The target is the bacterial NadR/Ttd14 AAA domain-containing protein.

Target sequence: MLVVNLFGAPGSGKSTGAAYIFSQLKIAGVNAELVTEFVKDKVWENNEEVFKNQAYIFGKQSFKMSRCRDKVDVIVTDCPLLLSALYNSDEILGEEFNNVVHRVFDSYENMNFLINRVKAYQPVGRLQTEEESDQIQGSLMSLLTTMRVPYEIKNGNVAGYNEIIDDVLYYI

Starting binder: DDDDDRASRSYRRQIRWYLRVVQRALDRGSDDYDYFYQPLRYIGSRMYAYLLSSLGDDDDDEDRRLYRFYLRLRRRFKRRLQ

The two are predicted to dock like this:
Amino acid sequence: MLVVNLFGAPGSGKSTGAAYIFSQLKIAGVNAELVTEFVKDKVWENNEEVFKNQAYIFGKQSFKMSRCRDKVDVIVTDCPLLLSALYNSDEILGEEFNNVVHRVFDSYENMNFLINRVKAYQPVGRLQTEEESDQIQGSLMSLLTTMRVPYEIKNGNVAGYNEIIDDVLYYI
Amino acid sequence: DDDDDRASRSYRRQIRWYLRVVQRALDRGSDDYDYFYQPLRYIGSRMYAYLLSSLGDDDDDEDRRLYRFYLRLRRRFKRRLQ
């Protein structure tokens, strides 16, 4: 089972890209599945402990992936498992949790893409938004480099998504 | 035996994709050191471990072709740094 991981800053187009790539692979006859973020809508029932537990969130996200193993040929996701290492701020879990995340991520056959935002922020009055996107992009590149994860950069547009589709179809 | 064949095909597919990533980056003339060097280092270490595990296997011409392709890309990268 191949996992197509879309990394990208918020607003990069990764979620739109994941949906587009998934739909095009299904049309092409590929047994594909779209895996999205673990839903947070049940959280306001005074169950704040769920959100503070990064190990629980990772376990739920990991199960969404693992339940597809042996049933699906390709997963497309905009929430790669490796992101749990980026967002881990729990001092109790520490770096050992990040190593577990990396091992579970590496247990899959991965194809990794970093999605560039191609729609420019209008520079008038919004410098901090562009800087925030660049910082998140830099953090994603640093994560992939530190974890020694090979990746390719693609534009967050139909042309970039079609290149990913071509790579997937050649790969399988 | 089928599980071993699937694992070997999976490994070869991953290596081939990583080599194509490096090739496309070199063809574009990218200056991002980590974009080139990390994939090349990763592929080199996996190819070495794989070749060690398959020593004496005469039917692994695909593995030898992948390793020669890796060496060609590594030489291109070194020349570009000059």

Every structure and effect on binding here is a computed prediction, not a measurement.

## Candidate 1

Binder Y42, in helix 2, only grazes target R148 and P150. Might Y42→Q make this a weaker binder?

Not weaker, just equivalent in the prediction, so the starting design remains the baseline. Q42 still brushes R148, and the ring seems dispensable.

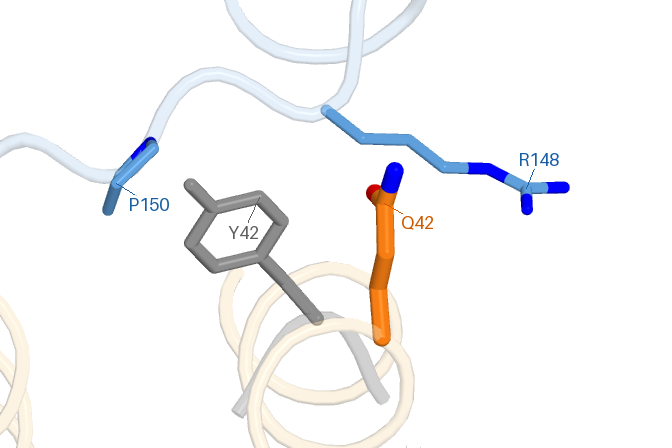
Y42→Q near target R148 and P150, with the old side chain gray, the new one orange and target residues blue. Here and below, any dashes link polar atoms that lie close in one sampled model; only those that persist from model to model count as bonds in the text.

## Candidate 2

Binder L52, in helix 2, has no lasting target contact. Is L52→A neutral for binding?

Yes, it is predicted to be neutral and is not kept. A52 also stays clear of the target. Binder W17 gains a hydrogen bond to target D167, without evident benefit.

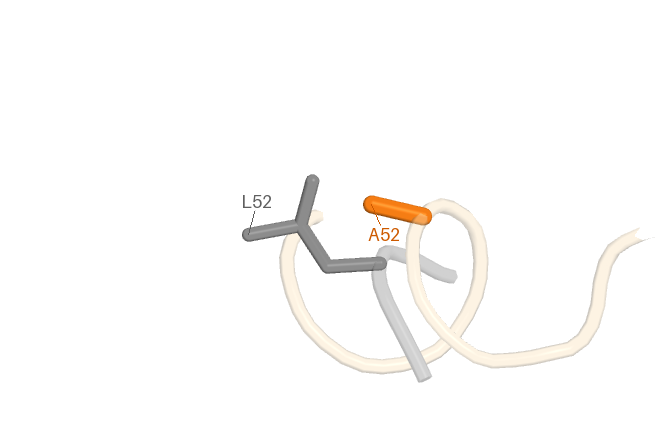
L52→A, with no target residue close enough to draw.

## Candidate 3

In binder helix 1, R13 forms a salt bridge with target E109 and rests against Y171, while Y18 lies on target P150. What does R13→T + Y18→V do to the strength of the complex?

It is predicted to weaken it, leaving no reliable binding pose. Threonine cannot replace arginine's charge or reach, a plausible cause, though neither substitution is tested alone.

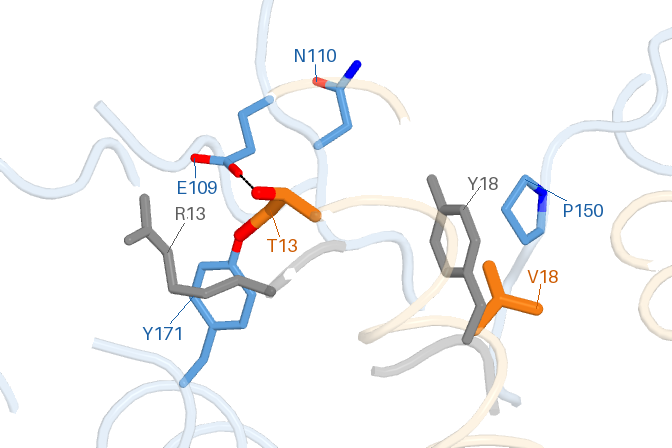
R13→T + Y18→V near target E109, P150 and Y171.

## Candidate 4

Binder W17, in helix 1, sits against target M111, N112, F113 and Y171. Does W17→N damage the interface?

Yes, predicted binding suffers, and the binder's placement becomes uncertain. This lone substitution suggests that the largely hydrophobic patch needs a broad ring, which a small polar asparagine cannot supply.

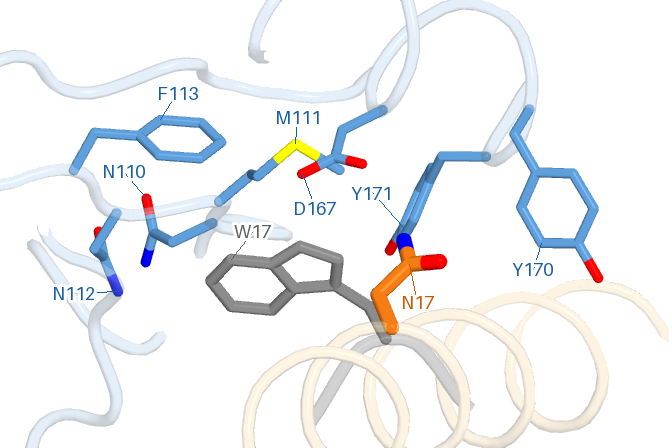
W17→N overlaid on the baseline pose, near target M111, N112, F113 and Y171.

## Candidate 5

Along binder helix 1, S10 hydrogen-bonds to target E109, Q14 leans on that same glutamate, and R20 touches target Y170. Would S10→Y + Q14→Y + R20→Y give a weaker binder?

Yes, a weaker one is predicted, with no dependable pose. Bulky rings may crowd the area around E109, but the blame cannot be divided.

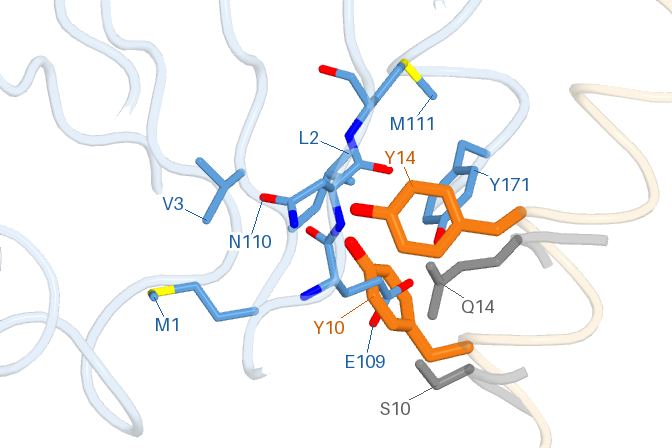
S10→Y and Q14→Y overlaid on the baseline pose, near target E109, N110 and Y171.

## Candidate 6

Binder Q14 contacts target E109, and Y35, in helix 2, lies along target Y151, E152 and I153. Is Q14→K + Y35→E a neutral change?

No, it is computed to be detrimental, and no clear pose emerges. Glutamate at 35 removes an aromatic surface and brings negative charge near E152, although K14 may also contribute.

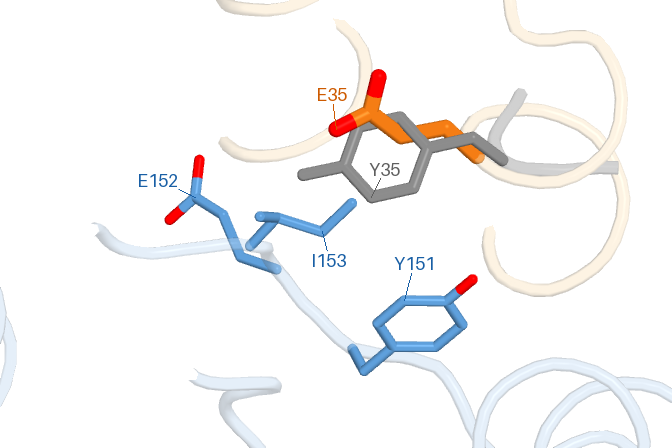
Y35→E overlaid on the baseline pose, near target Y151, E152 and I153.

## Candidate 7

Binder S10 and Q14 both meet target E109. How does S10→K + Q14→R affect the strength of the complex?

The modelled complex weakens and has no settled arrangement. Positive charges might seem suited to a glutamate, but binder R13 already pairs with it, and more long cations may crowd and repel one another.

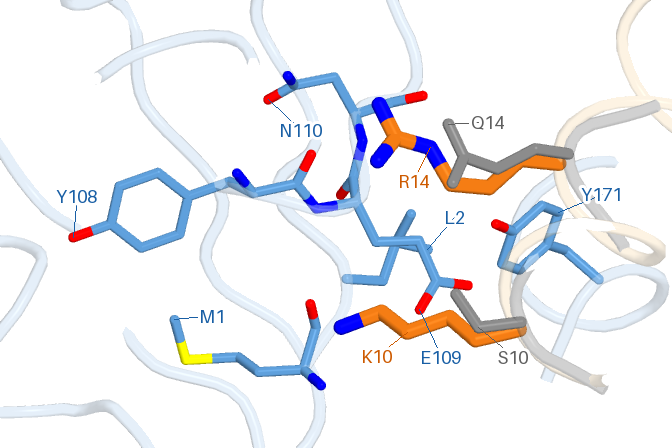
S10→K + Q14→R overlaid on the baseline pose, near target E109, N110 and Y171.

## Candidate 8

Binder R20 touches target Y170, and R24, a turn further along helix 1, forms salt bridges with target E152 and D167. Does R20→W + R24→Y harm the interface?

Yes, binding is expected to suffer, and the pose is unresolved. Tyrosine cannot balance those acidic groups, which may matter alongside the added bulk at 20.

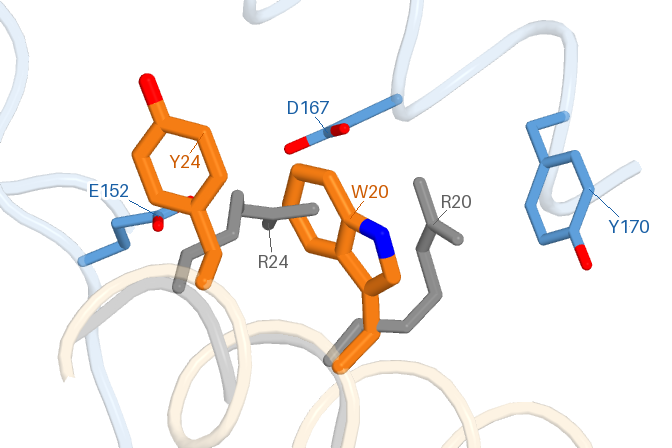
R20→W + R24→Y overlaid on the baseline pose, near target E152, D167 and Y170.

## Candidate 9

Binder R24 pairs with target E152 and D167, R28 in helix 1 also pairs with E152, and Y42 skims target R148 and P150. Does R24→K + R28→Q + Y42→K make a weaker binder?

Yes, by prediction, and no trustworthy pose remains. Lysine spans neighboring acids less readily than arginine, Q28 is uncharged, and K42 could repel R148. Any of these might be responsible.

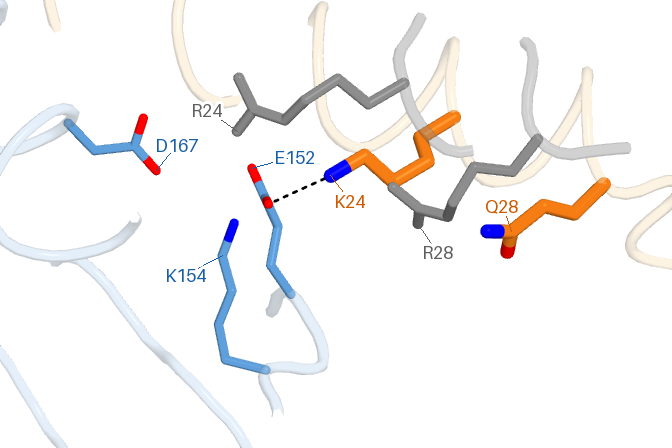
R24→K and R28→Q near target E152, K154 and D167.

## Candidate 10

Binder Y18 rests on target P150, V21 in helix 1 on target E152, and Q38 in helix 2 on target T145. Is Y18→M + V21→M + Q38→E neutral?

No, the prediction is unfavorable, with the binder's position in doubt. Methionine may be too long for the space at 21, but no contacts are available to confirm this.

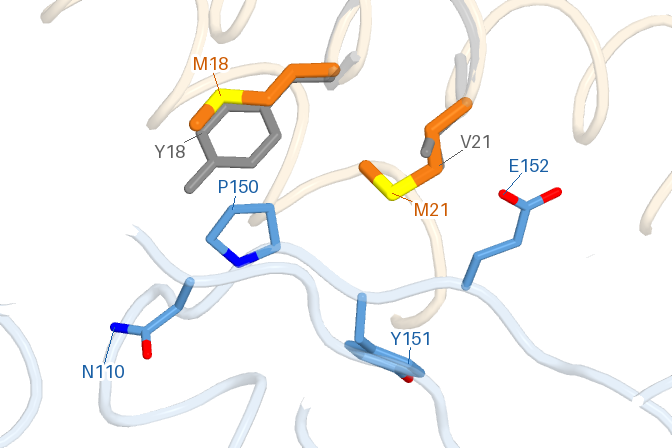
Y18→M and V21→M near target P150, Y151 and E152.

## Candidate 11

Binder S10 hydrogen-bonds to target E109, Q38 touches target T145, and Y42 grazes target R148 and P150. What does S10→A + Q38→G + Y42→Q do to the complex?

It strengthens the predicted complex and becomes the baseline. A10 nestles against E109, G38 brushes R148, and Q42 presses on R148. Binder W17 adds packing and a hydrogen bond with target D167, and binder P39 meets target V149.

Smaller side chains may let the helices seat more closely. Y42→Q was neutral alone, so the gain probably involves one or both of the others.

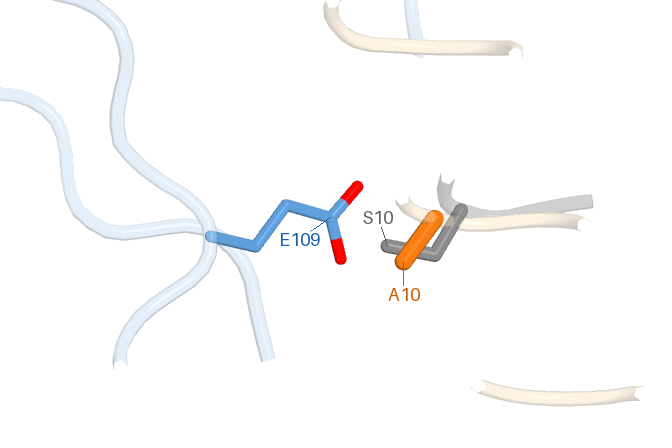
S10→A beside target E109.

## Candidate 12

Binder R24 bridges target E152 and D167, close to the like-charged target K154, while Y35 lies on target Y151 and I153. Does R24→Y + Y35→W damage the interface?

Yes, predicted binding suffers greatly, with no credible pose. Every candidate replacing R24 has lost ground, suggesting that its salt bridges matter, though the larger ring at 35 could also fit poorly.

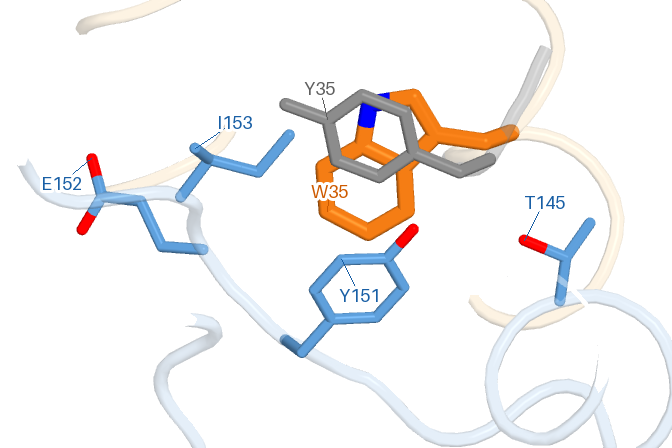
Y35→W overlaid on the baseline pose, near target T145, Y151 and I153.

## Candidate 13

Binder R20 contacts target Y170, and F36, in helix 2, just reaches target Y151. Might R20→K + F36→Y give a weaker binder?

Yes, weaker in the model. K20 has no stable target contact, Y36 still only skims Y151, and binder Y35 picks up target M141. These small shifts do not clearly explain the decline.

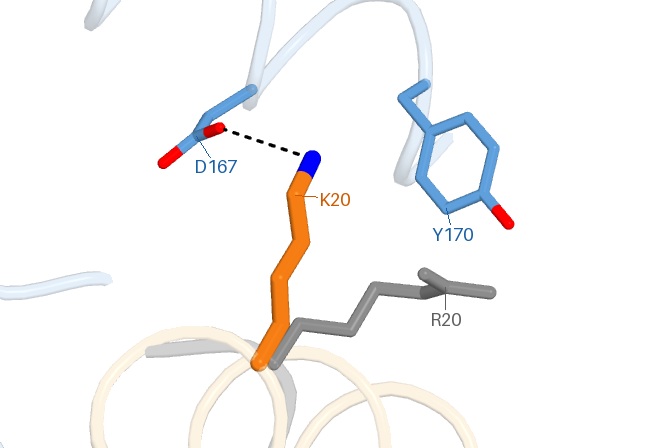
R20→K near target D167 and Y170.

## Candidate 14

Binder D1, at the chain's unstructured start, makes no regular target contact. Is D1→S neutral?

Yes, computed binding is about the same, and the baseline stands. S1 is equally uninvolved, so this charge probably matters little.

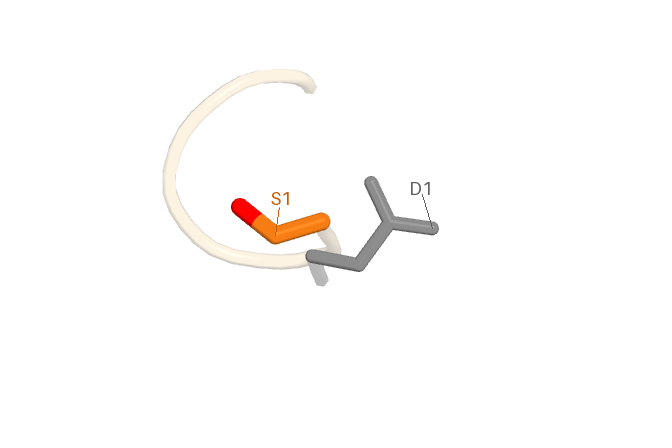
D1→S, with no target residue close enough to draw.

## Candidate 15

Binder P39, within helix 2, sits against the target loop at R148, V149 and P150. What does P39→L do to the strength of the complex?

It is predicted to strengthen it, and joins the baseline. L39 covers R148 and P150. Binder Q14 gains hydrogen bonds to target Y171 and the N110 backbone, and binder V21 reaches P150. Meanwhile binder W17 lets go of target D167, and binder Y35 of target I153.

Leucine offers nonpolar surface and restores the backbone NH that proline lacks, so it probably steadies the helix and reseats the binder.

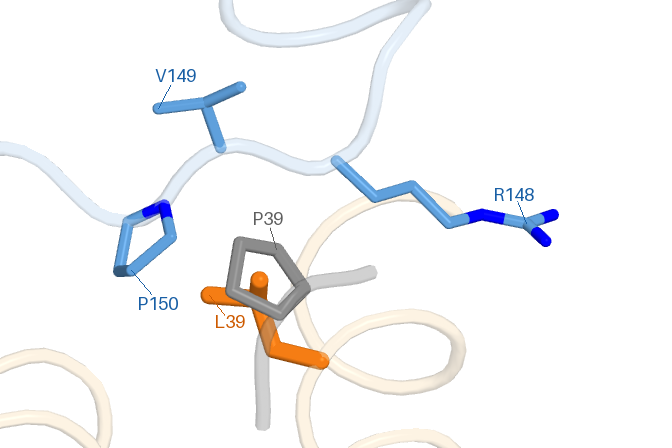
P39→L near target R148, V149 and P150.

## Candidate 16

Binder S45, in helix 2, does not consistently touch the target. Does S45→A hurt the interface?

No, predicted binding holds, but the substitution is not adopted. A45 also stays out of contact, and alanine's preference for helices brings no visible advantage.

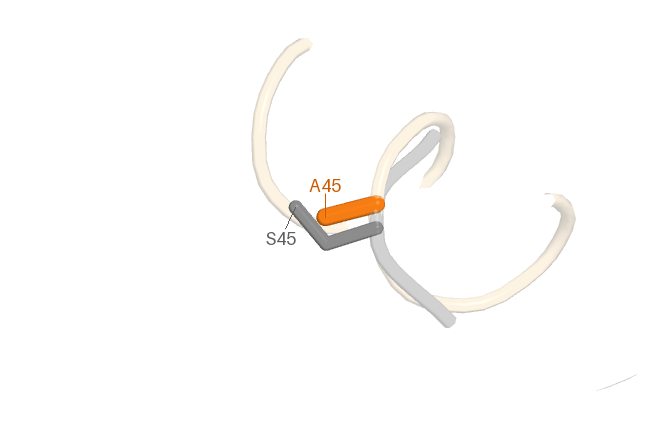
S45→A, with no target residue close enough to draw.

## Candidate 17

Binder Y18 lies on target P150, and R20 on target Y170. Would Y18→N + R20→T make a weaker binder?

Not weaker; predicted to be stronger, in fact, and both enter the baseline. N18 still meets P150, while T20 has no lasting contact. Binder A10 regains target E109 and binder W17 regains target D167, as binder Y35 leaves target V149.

Trimming these side chains may help helix 1 settle, though neither can take sole credit. The result also suggests that losing Y170 was not in itself the trouble in candidate 13.

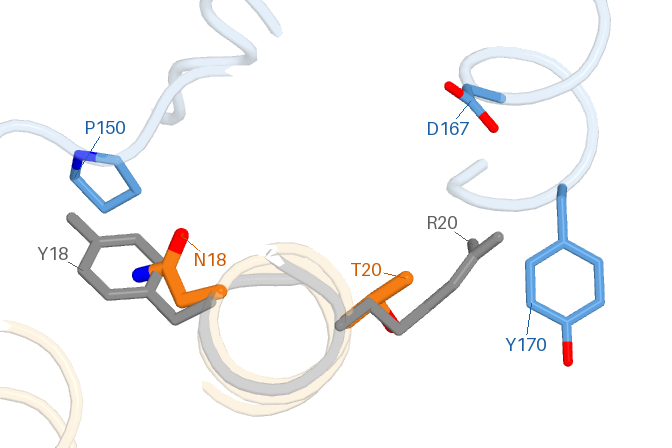
Y18→N + R20→T near target P150, D167 and Y170.

## Candidate 18

Binder A7, R41 and D63, in helices 1, 2 and 3 respectively, have no persistent target contacts in the baseline. Is A7→R + R41→E + D63→L neutral?

No, it is predicted to be detrimental and is dropped. The new residues do not engage the target either, so direct contacts cannot explain the loss.

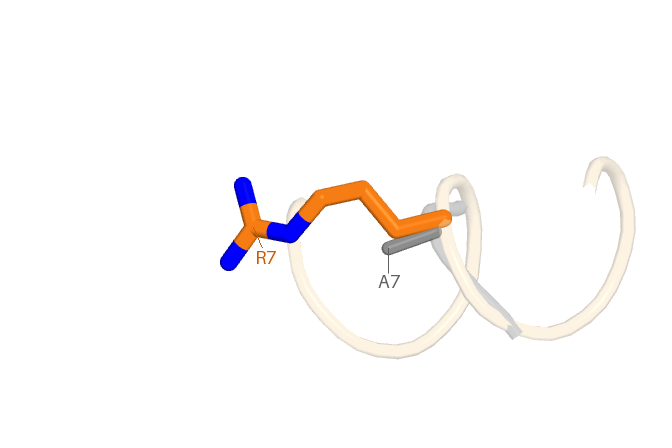
A7→R, with no target residue close enough to draw.

## What the target asks of a binder

The best design is candidate 17, carrying S10→A + Y18→N + R20→T + Q38→G + P39→L + Y42→Q. It is predicted to bind far better than the start, with a confidently modelled interface.

Final binder: DDDDDRASRAYRRQIRWNLTVVQRALDRGSDDYDYFYGLLRQIGSRMYAYLLSSLGDDDDDEDRRLYRFYLRLRRRFKRRLQ

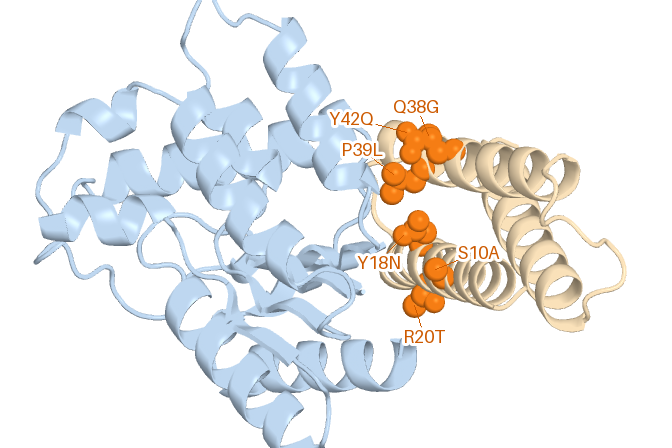
The final complex, with the target pale blue, the binder pale orange and side chains that differ from the start as orange spheres.

On binder helix 1, the predictions favor a large aromatic, W17, over target M111, F113 and Y171. They favor arginines facing the target's acids: R13 at E109, R24 at E152 and D167, and R28 at E152. Binder Q14 supplies neutral hydrogen bonds to target N110 and Y171, and compact residues suit binder positions 10, 18, 20 and 21.

On helix 2, they favor nonpolar L39 against target R148 and P150, and Y35 along target T145, R148 and Y151. Binder Y35 and Q42 also hydrogen-bond to the backbone of that target loop.

The predictions argue against a small polar residue at 17 and proline at 39, each tested alone. Less certainly, since the evidence comes from combined substitutions, they discourage replacing the acid-facing arginines or Y35, adding bulk or positive charge at 10 and 14, and placing rings at 20.